Reading a Binder Interface on an Alanine-Rich Helical Surface

Some protein surfaces offer a binder a deep greasy pocket. This one doesn't. The site lies mostly on helices, and much of what it shows is alanine: small, flat and nearly featureless. Scattered around those alanines are a few larger hydrophobic side chains, some serines and glutamines, and charged residues of both signs, lysines among them and a glutamate. A binder has to fill shallow ground closely while giving the polar and charged groups suitable partners.

The target is a DUF4142 domain-containing protein from Sphingomonas crocodyli, and the binder is a 67-residue minibinder built from helices. Every structure and every binding effect described here comes from computation, not from an experiment.

Target sequence: MSAQTYVMKAGASDLYEKTASQIALESTTNPGVKSFATMMVSDHSQSSAKVKAAAAKSGLTVKPPVLEPKQQSMIAALRATKGPARDALYISQQKAAHQEALALHQSYGKSGTSVPLKTAAGEIVPVVQHHIEILAKMK

Starting binder sequence: DFNPFAFLRERLGPRDFARFVRKYAELLNRAAEAGPSDFDYDAELERALRSLFPGDVAREFLRRLRQ

Predicted complex (target, then binder):
């Protein structure tokens, strides 16, 4: 995976996470979902800042992130769903999306060619692993 | 703008849409368990839709989703 492709996919991942979590926060009455979604907005904003800084150190031009087609469909599904069903769908989406994010950052951290971006990916892995641990304990 | 899931919700009504949402969440849980390289999201979504709805509804939803 090229450094440019990693930056694009990491940006799309964080944009999905922030967008999905903001939708959940608009409607949820579940304290666990509210706490988790708040953490997602914060942590994935920090991850985006790390990747952006590392991309600059690697001489890359960083374009604004865009959602991938699957991520667009996931956002559309949340918007069409209401109440506790939205909360449940959000948590299932978070489980799947975090497994993809973990694989992305682990792969680049191991096999990437940009030292600044490998370092950023390696720092993001434990953050994503922590989110996965929290999700495993949620209803 | 156009939301293919809102299209499906309007086509099915609330009970059938709730059943689809539950199946969709189950699909995502399976994706999480399998890992990214071992799960064909598009194929599994198509399978879930076709198991619940007539082929014309499933086809129209997938067409709109992929635009």
């Amino acid at each position: 995976m090229s450094a440019q492709t990693y930056v694009m996919k990491a940006g799309a991942s964080d944009l999905y996470e922030k967008t999905a979590s903001q939708i959940a926060l608009e409607s949820t009455t579940n304290p666990g979902v509210k706490s988790f979604a708040t953490m997602m907005v914060s942590d994935h904003s920090q991850s985006s800042a790390k990747v952006k800084a590392a991309a600059a150190k690697s001489g890359l031009t960083v374009k604004p992130p865009v959602l991938e087609p699957k991520q667009q469909s996931m956002i559309a599904a949340l918007r069409a769903t209401k109440g506790p069903a939205r909360d449940a769908l959000y948590i299932s989406q978070q489980k799947a999306a975090h497994q993809e994010a973990l694989a992305l950052h682990q792969s680049y951290g191991k096999s990437g060619t940009s030292v600044p971006l490998k370092t950023a990916a390696g720092e993001i892995v434990p953050v994503v692993q922590h989110h996965i641990e929290i999700l495993a304990k949620m209803k | 703008d156009f939301n293919p899931f809102a299209f499906l919700r309007e086509r099915l009504g609330p009970r059938d849409f709730a059943r689809f949402v539950r199946k969709y969440a189950e699909l995502l849980n399976r994706a999480a368990e399998a890992g990214p390289s071992d799960f064909d999201y598009d194929a599994e979504l198509e399978r879930a839709l076709r198991s619940l709805f007539p082929g014309d509804v499933a086809r129209e939803f997938l067409r709109r989703l992929r635009q």

In the starting model, the binder's first helix and the loop before it sit near the target's A76, A77 and A80. Its second helix runs past L89, S92 and A96, and its third helix begins near K70. Each round below changes the baseline, meaning the best design so far, and is judged against it.

Round 1 is A32E. A32 is on the binder's second helix, where its small methyl group rests against the target's K95 and A96. The mutation puts a longer, negatively charged side chain there. It is predicted to bind much more weakly, so the baseline stays as it is. The model finds no placement it trusts for E32. A nearby lysine might seem to welcome a negative charge, but the likelier lesson is that this close-packed spot has little room for a bigger side chain.

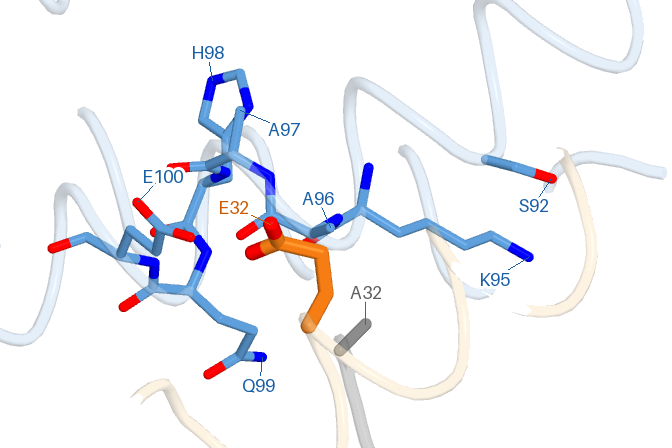
A32E laid onto the earlier design's pose, with the old side chain in gray, the new one in orange and target residues including K95, A96 and E100 in blue. Here and below, any dashes link polar atoms that lie close in one sampled model; the text counts only contacts that most of the models share.

Round 2 combines two mutations, F5Y/A32N. F5, on the first helix, lies against the target's S73, A76 and A77, and A32 still touches K95 and A96. The first mutation adds a hydroxyl to an aromatic ring; the second replaces a methyl with a polar amide. The pair is predicted to destabilize the complex severely, and neither change is kept. Neither new side chain gets a reliable position. Both add polarity where the old residues were purely hydrophobic, which may be the trouble, but the round can't say which one matters more.

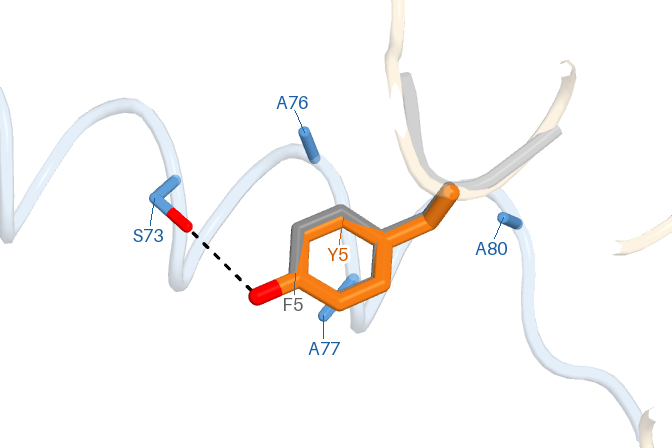
F5Y beside the target's S73, A76, A77 and A80.

Round 3 is P4G/R9Y. P4, at the start of the first helix, has no lasting contact with the target. R9, further along, hydrogen-bonds through its side chain to the backbone of the target's A80. The double mutant underperforms the baseline in silico by a wide margin and is dropped. No dependable pose emerges for either residue. Losing the arginine's hydrogen bond is a plausible cause, though glycine's flexibility at position 4 could contribute just as well.

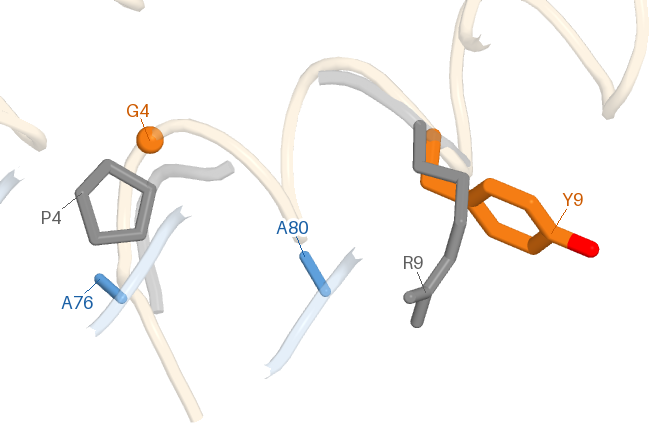
P4G and R9Y laid onto the earlier design's pose, near the target's A76 and A80.

Round 4 is L28I, a swap between two hydrophobic side chains of the same size but different branching. L28 sits mid-interface on the second helix, against the target's S92, Q93 and A96. The mutation is expected to hurt binding badly, and L28 stays. I28 leaves all three of those neighbors and touches M74 instead. Around it, Y24 loses L89 and A32 loses K95, while Y24 and N29 pick up hydrogen bonds to the target's backbone that don't make up for it. Since size and greasiness are unchanged, the side chain's shape is the likely issue.

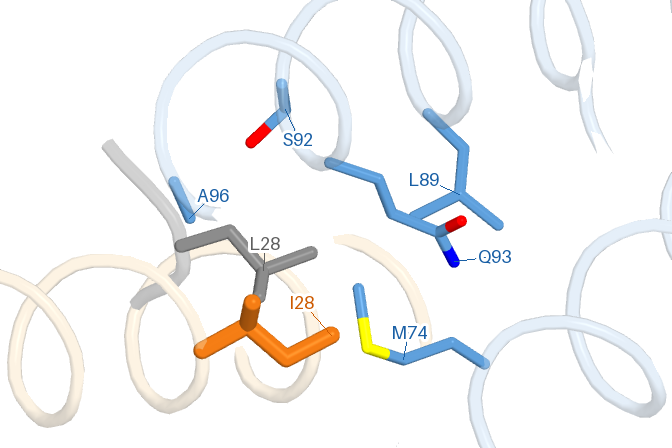
L28I with the target's M74, L89, S92, Q93 and A96.

Round 5 is L45A. L45 is on the third helix and has no steady contact with the target, so this mutation trims a large hydrophobic side chain away from the interface. It is predicted to bind more tightly, and A45 joins the baseline. A45 doesn't touch the target either. Elsewhere, V21 reaches A85, N29 packs against S92, and the backbone of A25 hydrogen-bonds to S92, while Y24 lets go of A77 and L28 of Q93 and A96. The contacts don't really explain the gain; a small shift in how the binder sits is one possibility.

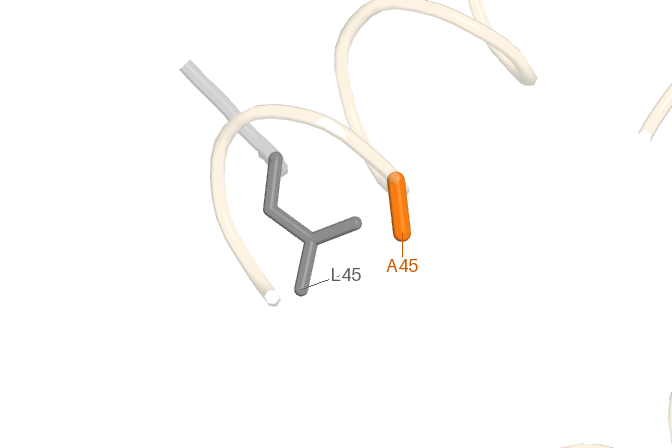
L45A on the binder's third helix, with no target residue close enough to be drawn.

Round 6 is D16N/D38I. D16, on the second helix, makes no steady contact with the target. D38, in the loop before the third helix, has a mixed position: it forms a salt bridge with the target's K70 but also lies close to E100, which carries the same negative charge. The pair outperforms the baseline in silico, and both mutations are carried forward. I38 only grazes K70 and E100. L28 regains Q93, and P36 now packs against L102 and A103, though F17 loses T81. Relief from the repulsion by E100 may outweigh the lost salt bridge, but D16N came along too, so the credit can't be assigned.

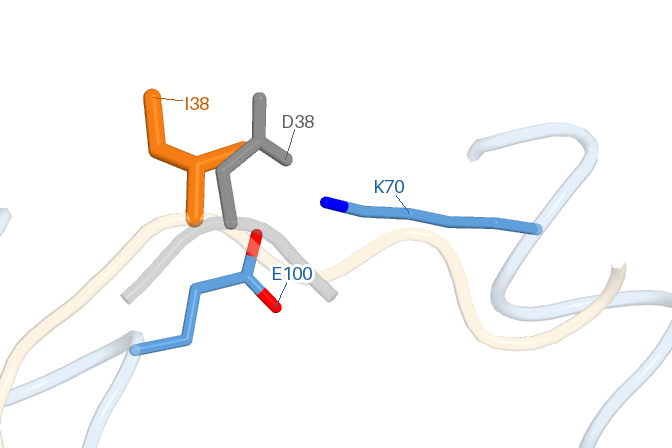
D38I near the target's K70 and E100.

Round 7 is Y41R. Y41, on the third helix, is a busy residue: it packs against the target's K70, M74 and A96, and its side chain hydrogen-bonds both to E100 and to the backbone of A97. Arginine is long as well, and its positive charge could pair with E100. The mutation is predicted to be very harmful, and the tyrosine stays. R41 does form the salt bridge with E100 and keeps M74, but it sits near K70, another positive charge, and no longer contacts A96 or A97. One good charge pair probably can't replace an aromatic ring that serves several neighbors.

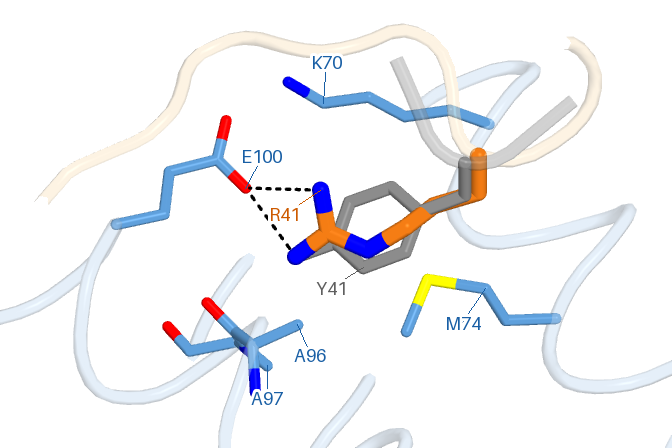
Y41R with the target's K70, M74, A96, A97 and E100.

Round 8 is D42L. D42, next along the third helix, hydrogen-bonds to the target's S73. Leucine can't do that, but it offers a greasy surface instead. The complex is predicted to be strongly destabilized, so D42 remains. L42 does gain packing on K70 and M74, yet the bond to S73 is gone and P36 loses its contacts with L102 and A103. The extra hydrophobic contact apparently doesn't pay for the lost polar one.

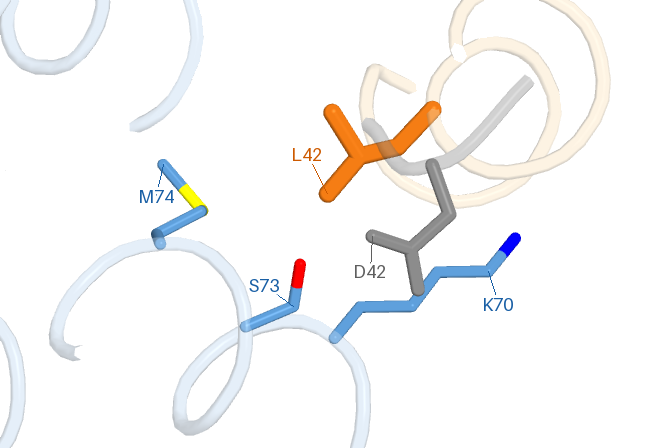
D42L beside the target's K70, S73 and M74.

Round 9 is Y41D, at the same tyrosine that packs on K70, M74 and A96 and bonds to E100 and A97. Aspartate is short and negative, so it could suit K70 but not E100. It is predicted to bind far more weakly, and the baseline is unchanged. D41 makes no steady contact with the target at all, and P36 and F39 lose contacts nearby. The simplest reading is that a short side chain can't do the work of a large aromatic one.

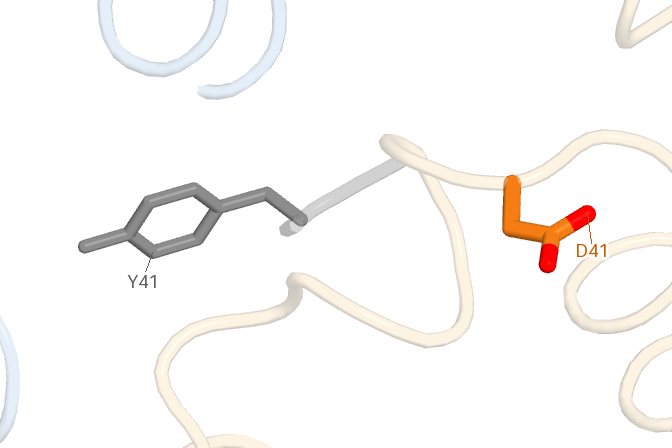
Y41D with the old binder laid onto the new pose; no target residue is close enough to be drawn.

Round 10 is Y24W. Y24, on the second helix, packs on the target's L89. Tryptophan is also aromatic, but larger. The mutation is expected to hurt, plainly though not drastically, and Y24 is kept. W24 holds L89 and adds A77, and F17 regains T81, but A25 loses its contact with L89. More contact isn't better here, perhaps because the bulkier ring crowds its neighbors.

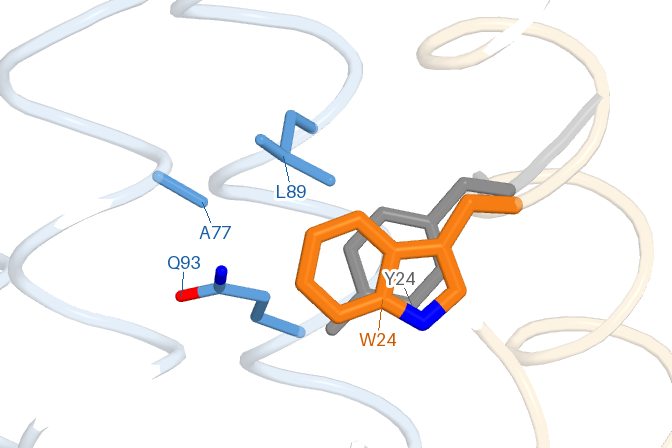
Y24W near the target's A77, L89 and Q93.

Round 11 is L28A, which cuts the leucine that packs on the target's S92 and Q93 down to a methyl group. It is predicted to be very harmful, and L28 stays in place. A28 gets no trustworthy position in the model. Too little side chain is probably left to cover this patch.

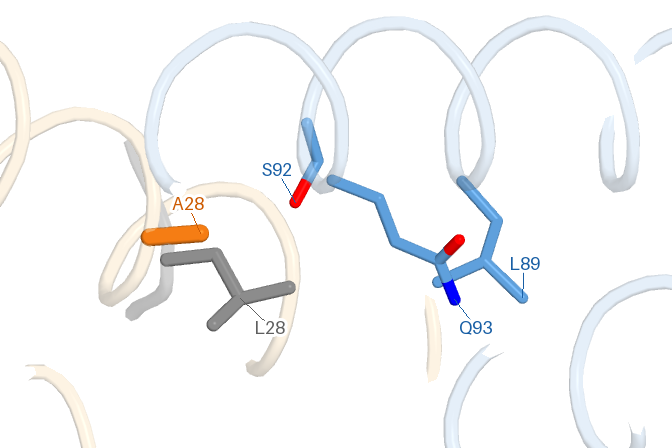
L28A with the target's L89, S92 and Q93.

Round 12 is Y24F, which removes only the hydroxyl from the tyrosine that packs on L89. It is predicted to be harmless, with binding about level with the baseline, and Y24 is retained. F24 packs on L89 just as before, although Y41 loses its hydrogen bond to the backbone of A97. The ring seems to be what counts at this position, not the hydroxyl.

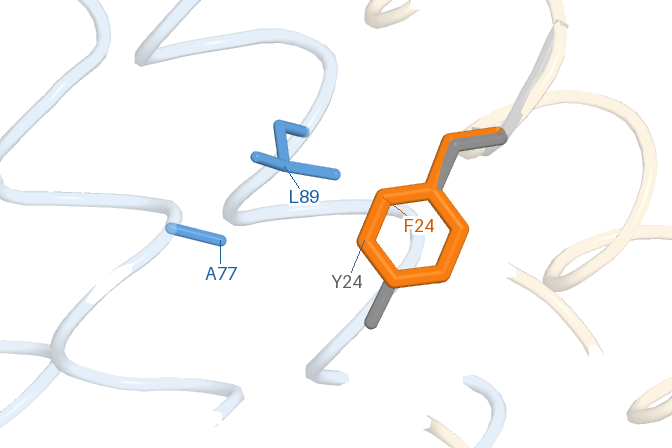
Y24F beside the target's A77 and L89.

Round 13 is R9T/Y24W. R9 hydrogen-bonds to the backbone of the target's A80, and Y24 packs on L89. The pair is predicted to bind much more weakly, and both original residues stay. W24 touches A77 and L89, as it does alone, while T9 has only a faint contact with A80. Y24W by itself costs less than this, so R9T probably adds harm of its own, consistent with a short side chain failing to replace the arginine's hydrogen bond.

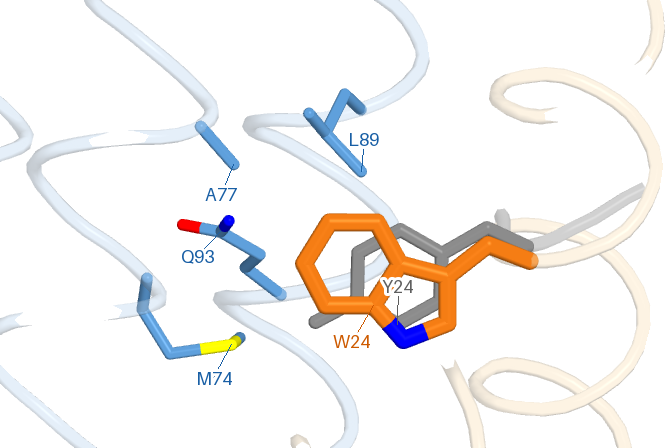
Y24W from the double mutant, with the target's M74, A77, L89 and Q93.

Round 14 is V21S. V21, on the second helix, packs on the target's T81 and L89, and serine swaps that small hydrophobic side chain for a smaller polar one. Predicted binding hardly moves, and V21 is kept. S21 merely brushes T81, A85 and L89. The valine's contacts therefore appear to contribute little.

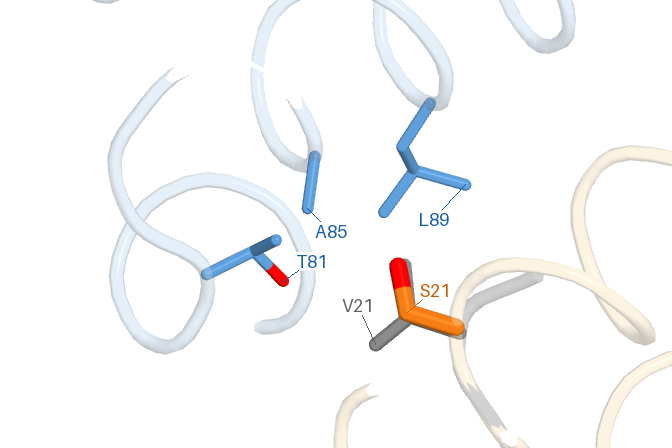
V21S near the target's T81, A85 and L89.

Round 15 is L28R, which puts a long, positively charged side chain where leucine packs on S92 and Q93. The mutation is predicted to destabilize the complex heavily, so the baseline holds. R28 has no reliable placement. A charge is probably a poor substitute for a hydrophobic side chain in this packed spot.

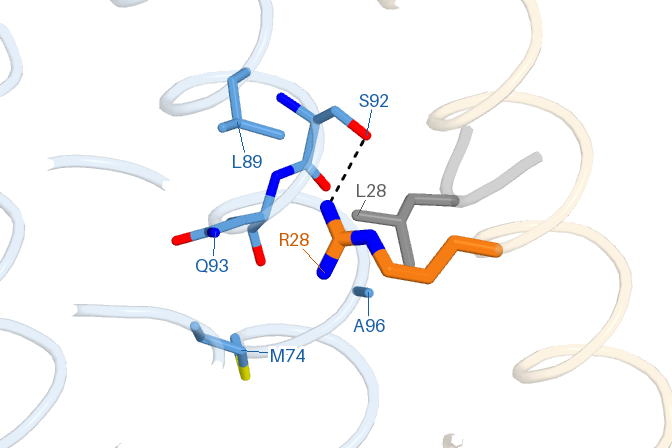
L28R with the target's M74, L89, S92, Q93 and A96.

Round 16 is N3M. N3, in the loop before the first helix, packs on the target's A76 and hydrogen-bonds through its side chain to that residue's backbone. Methionine is greasier and can't make that bond. It underperforms the baseline by a large margin in silico, and N3 stays. M3 has no steady contact with the target, and F5 beside it loses S73 and A76. The missing hydrogen bond is the likely root of the loss.

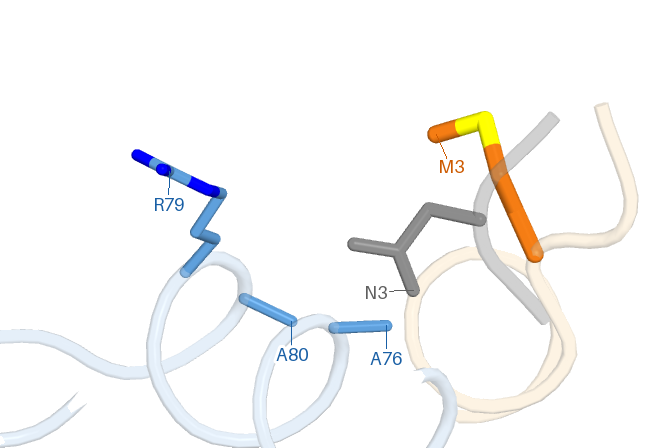
N3M near the target's A76, R79 and A80.

The best design is therefore the one from round 6, which carries L45A, D16N and D38I. It is predicted to bind far more tightly than the starting binder, and its modelled interface is confident.

Final binder sequence: DFNPFAFLRERLGPRNFARFVRKYAELLNRAAEAGPSIFDYDAEAERALRSLFPGDVAREFLRRLRQ

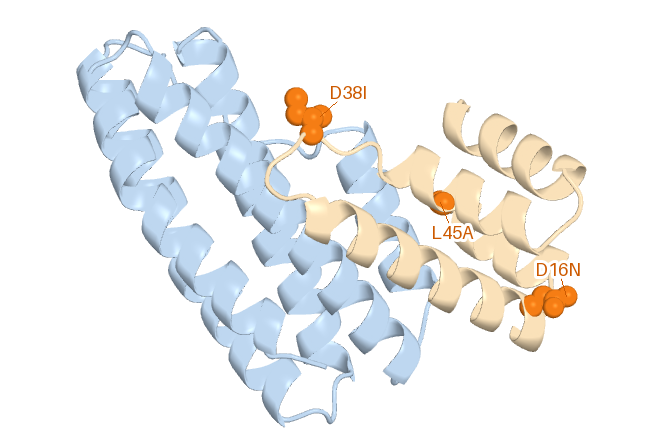
The whole final complex, with the target in pale blue, the binder in pale orange and the side chains that differ from the start as orange spheres.

What does this target want from a binder? On the second helix, the predictions favor leucine at position 28, against S92 and Q93: isoleucine, alanine and arginine all fail there, so it needs the right shape as well as a hydrophobic character. Position 24 wants an aromatic ring against L89, with tyrosine and phenylalanine about equal and tryptophan too much. Position 32 favors a small alanine beside K95 and A96. Glutamate fails there alone, while asparagine was seen only together with F5Y. Position 21 is tolerant.

On the third helix, Y41 works as a large aromatic that can also hydrogen-bond, linking K70, M74, A96, A97 and E100, and neither arginine nor aspartate replaces it. D42 is favored for its polar contact with S73. At the other end, N3 appears to matter for its bond to the backbone of A76. R9 likely matters for its bond to A80, though it was changed only alongside other mutations. F5 may need to stay purely hydrophobic, with the same caution.

The predictions advise against bulk or charge in the tightly packed middle, and against trading a specific hydrogen bond for general greasiness. They also suggest looking beyond direct contacts: L45A helps without touching the target, and D16N/D38I helps as a pair even though it gives up a salt bridge.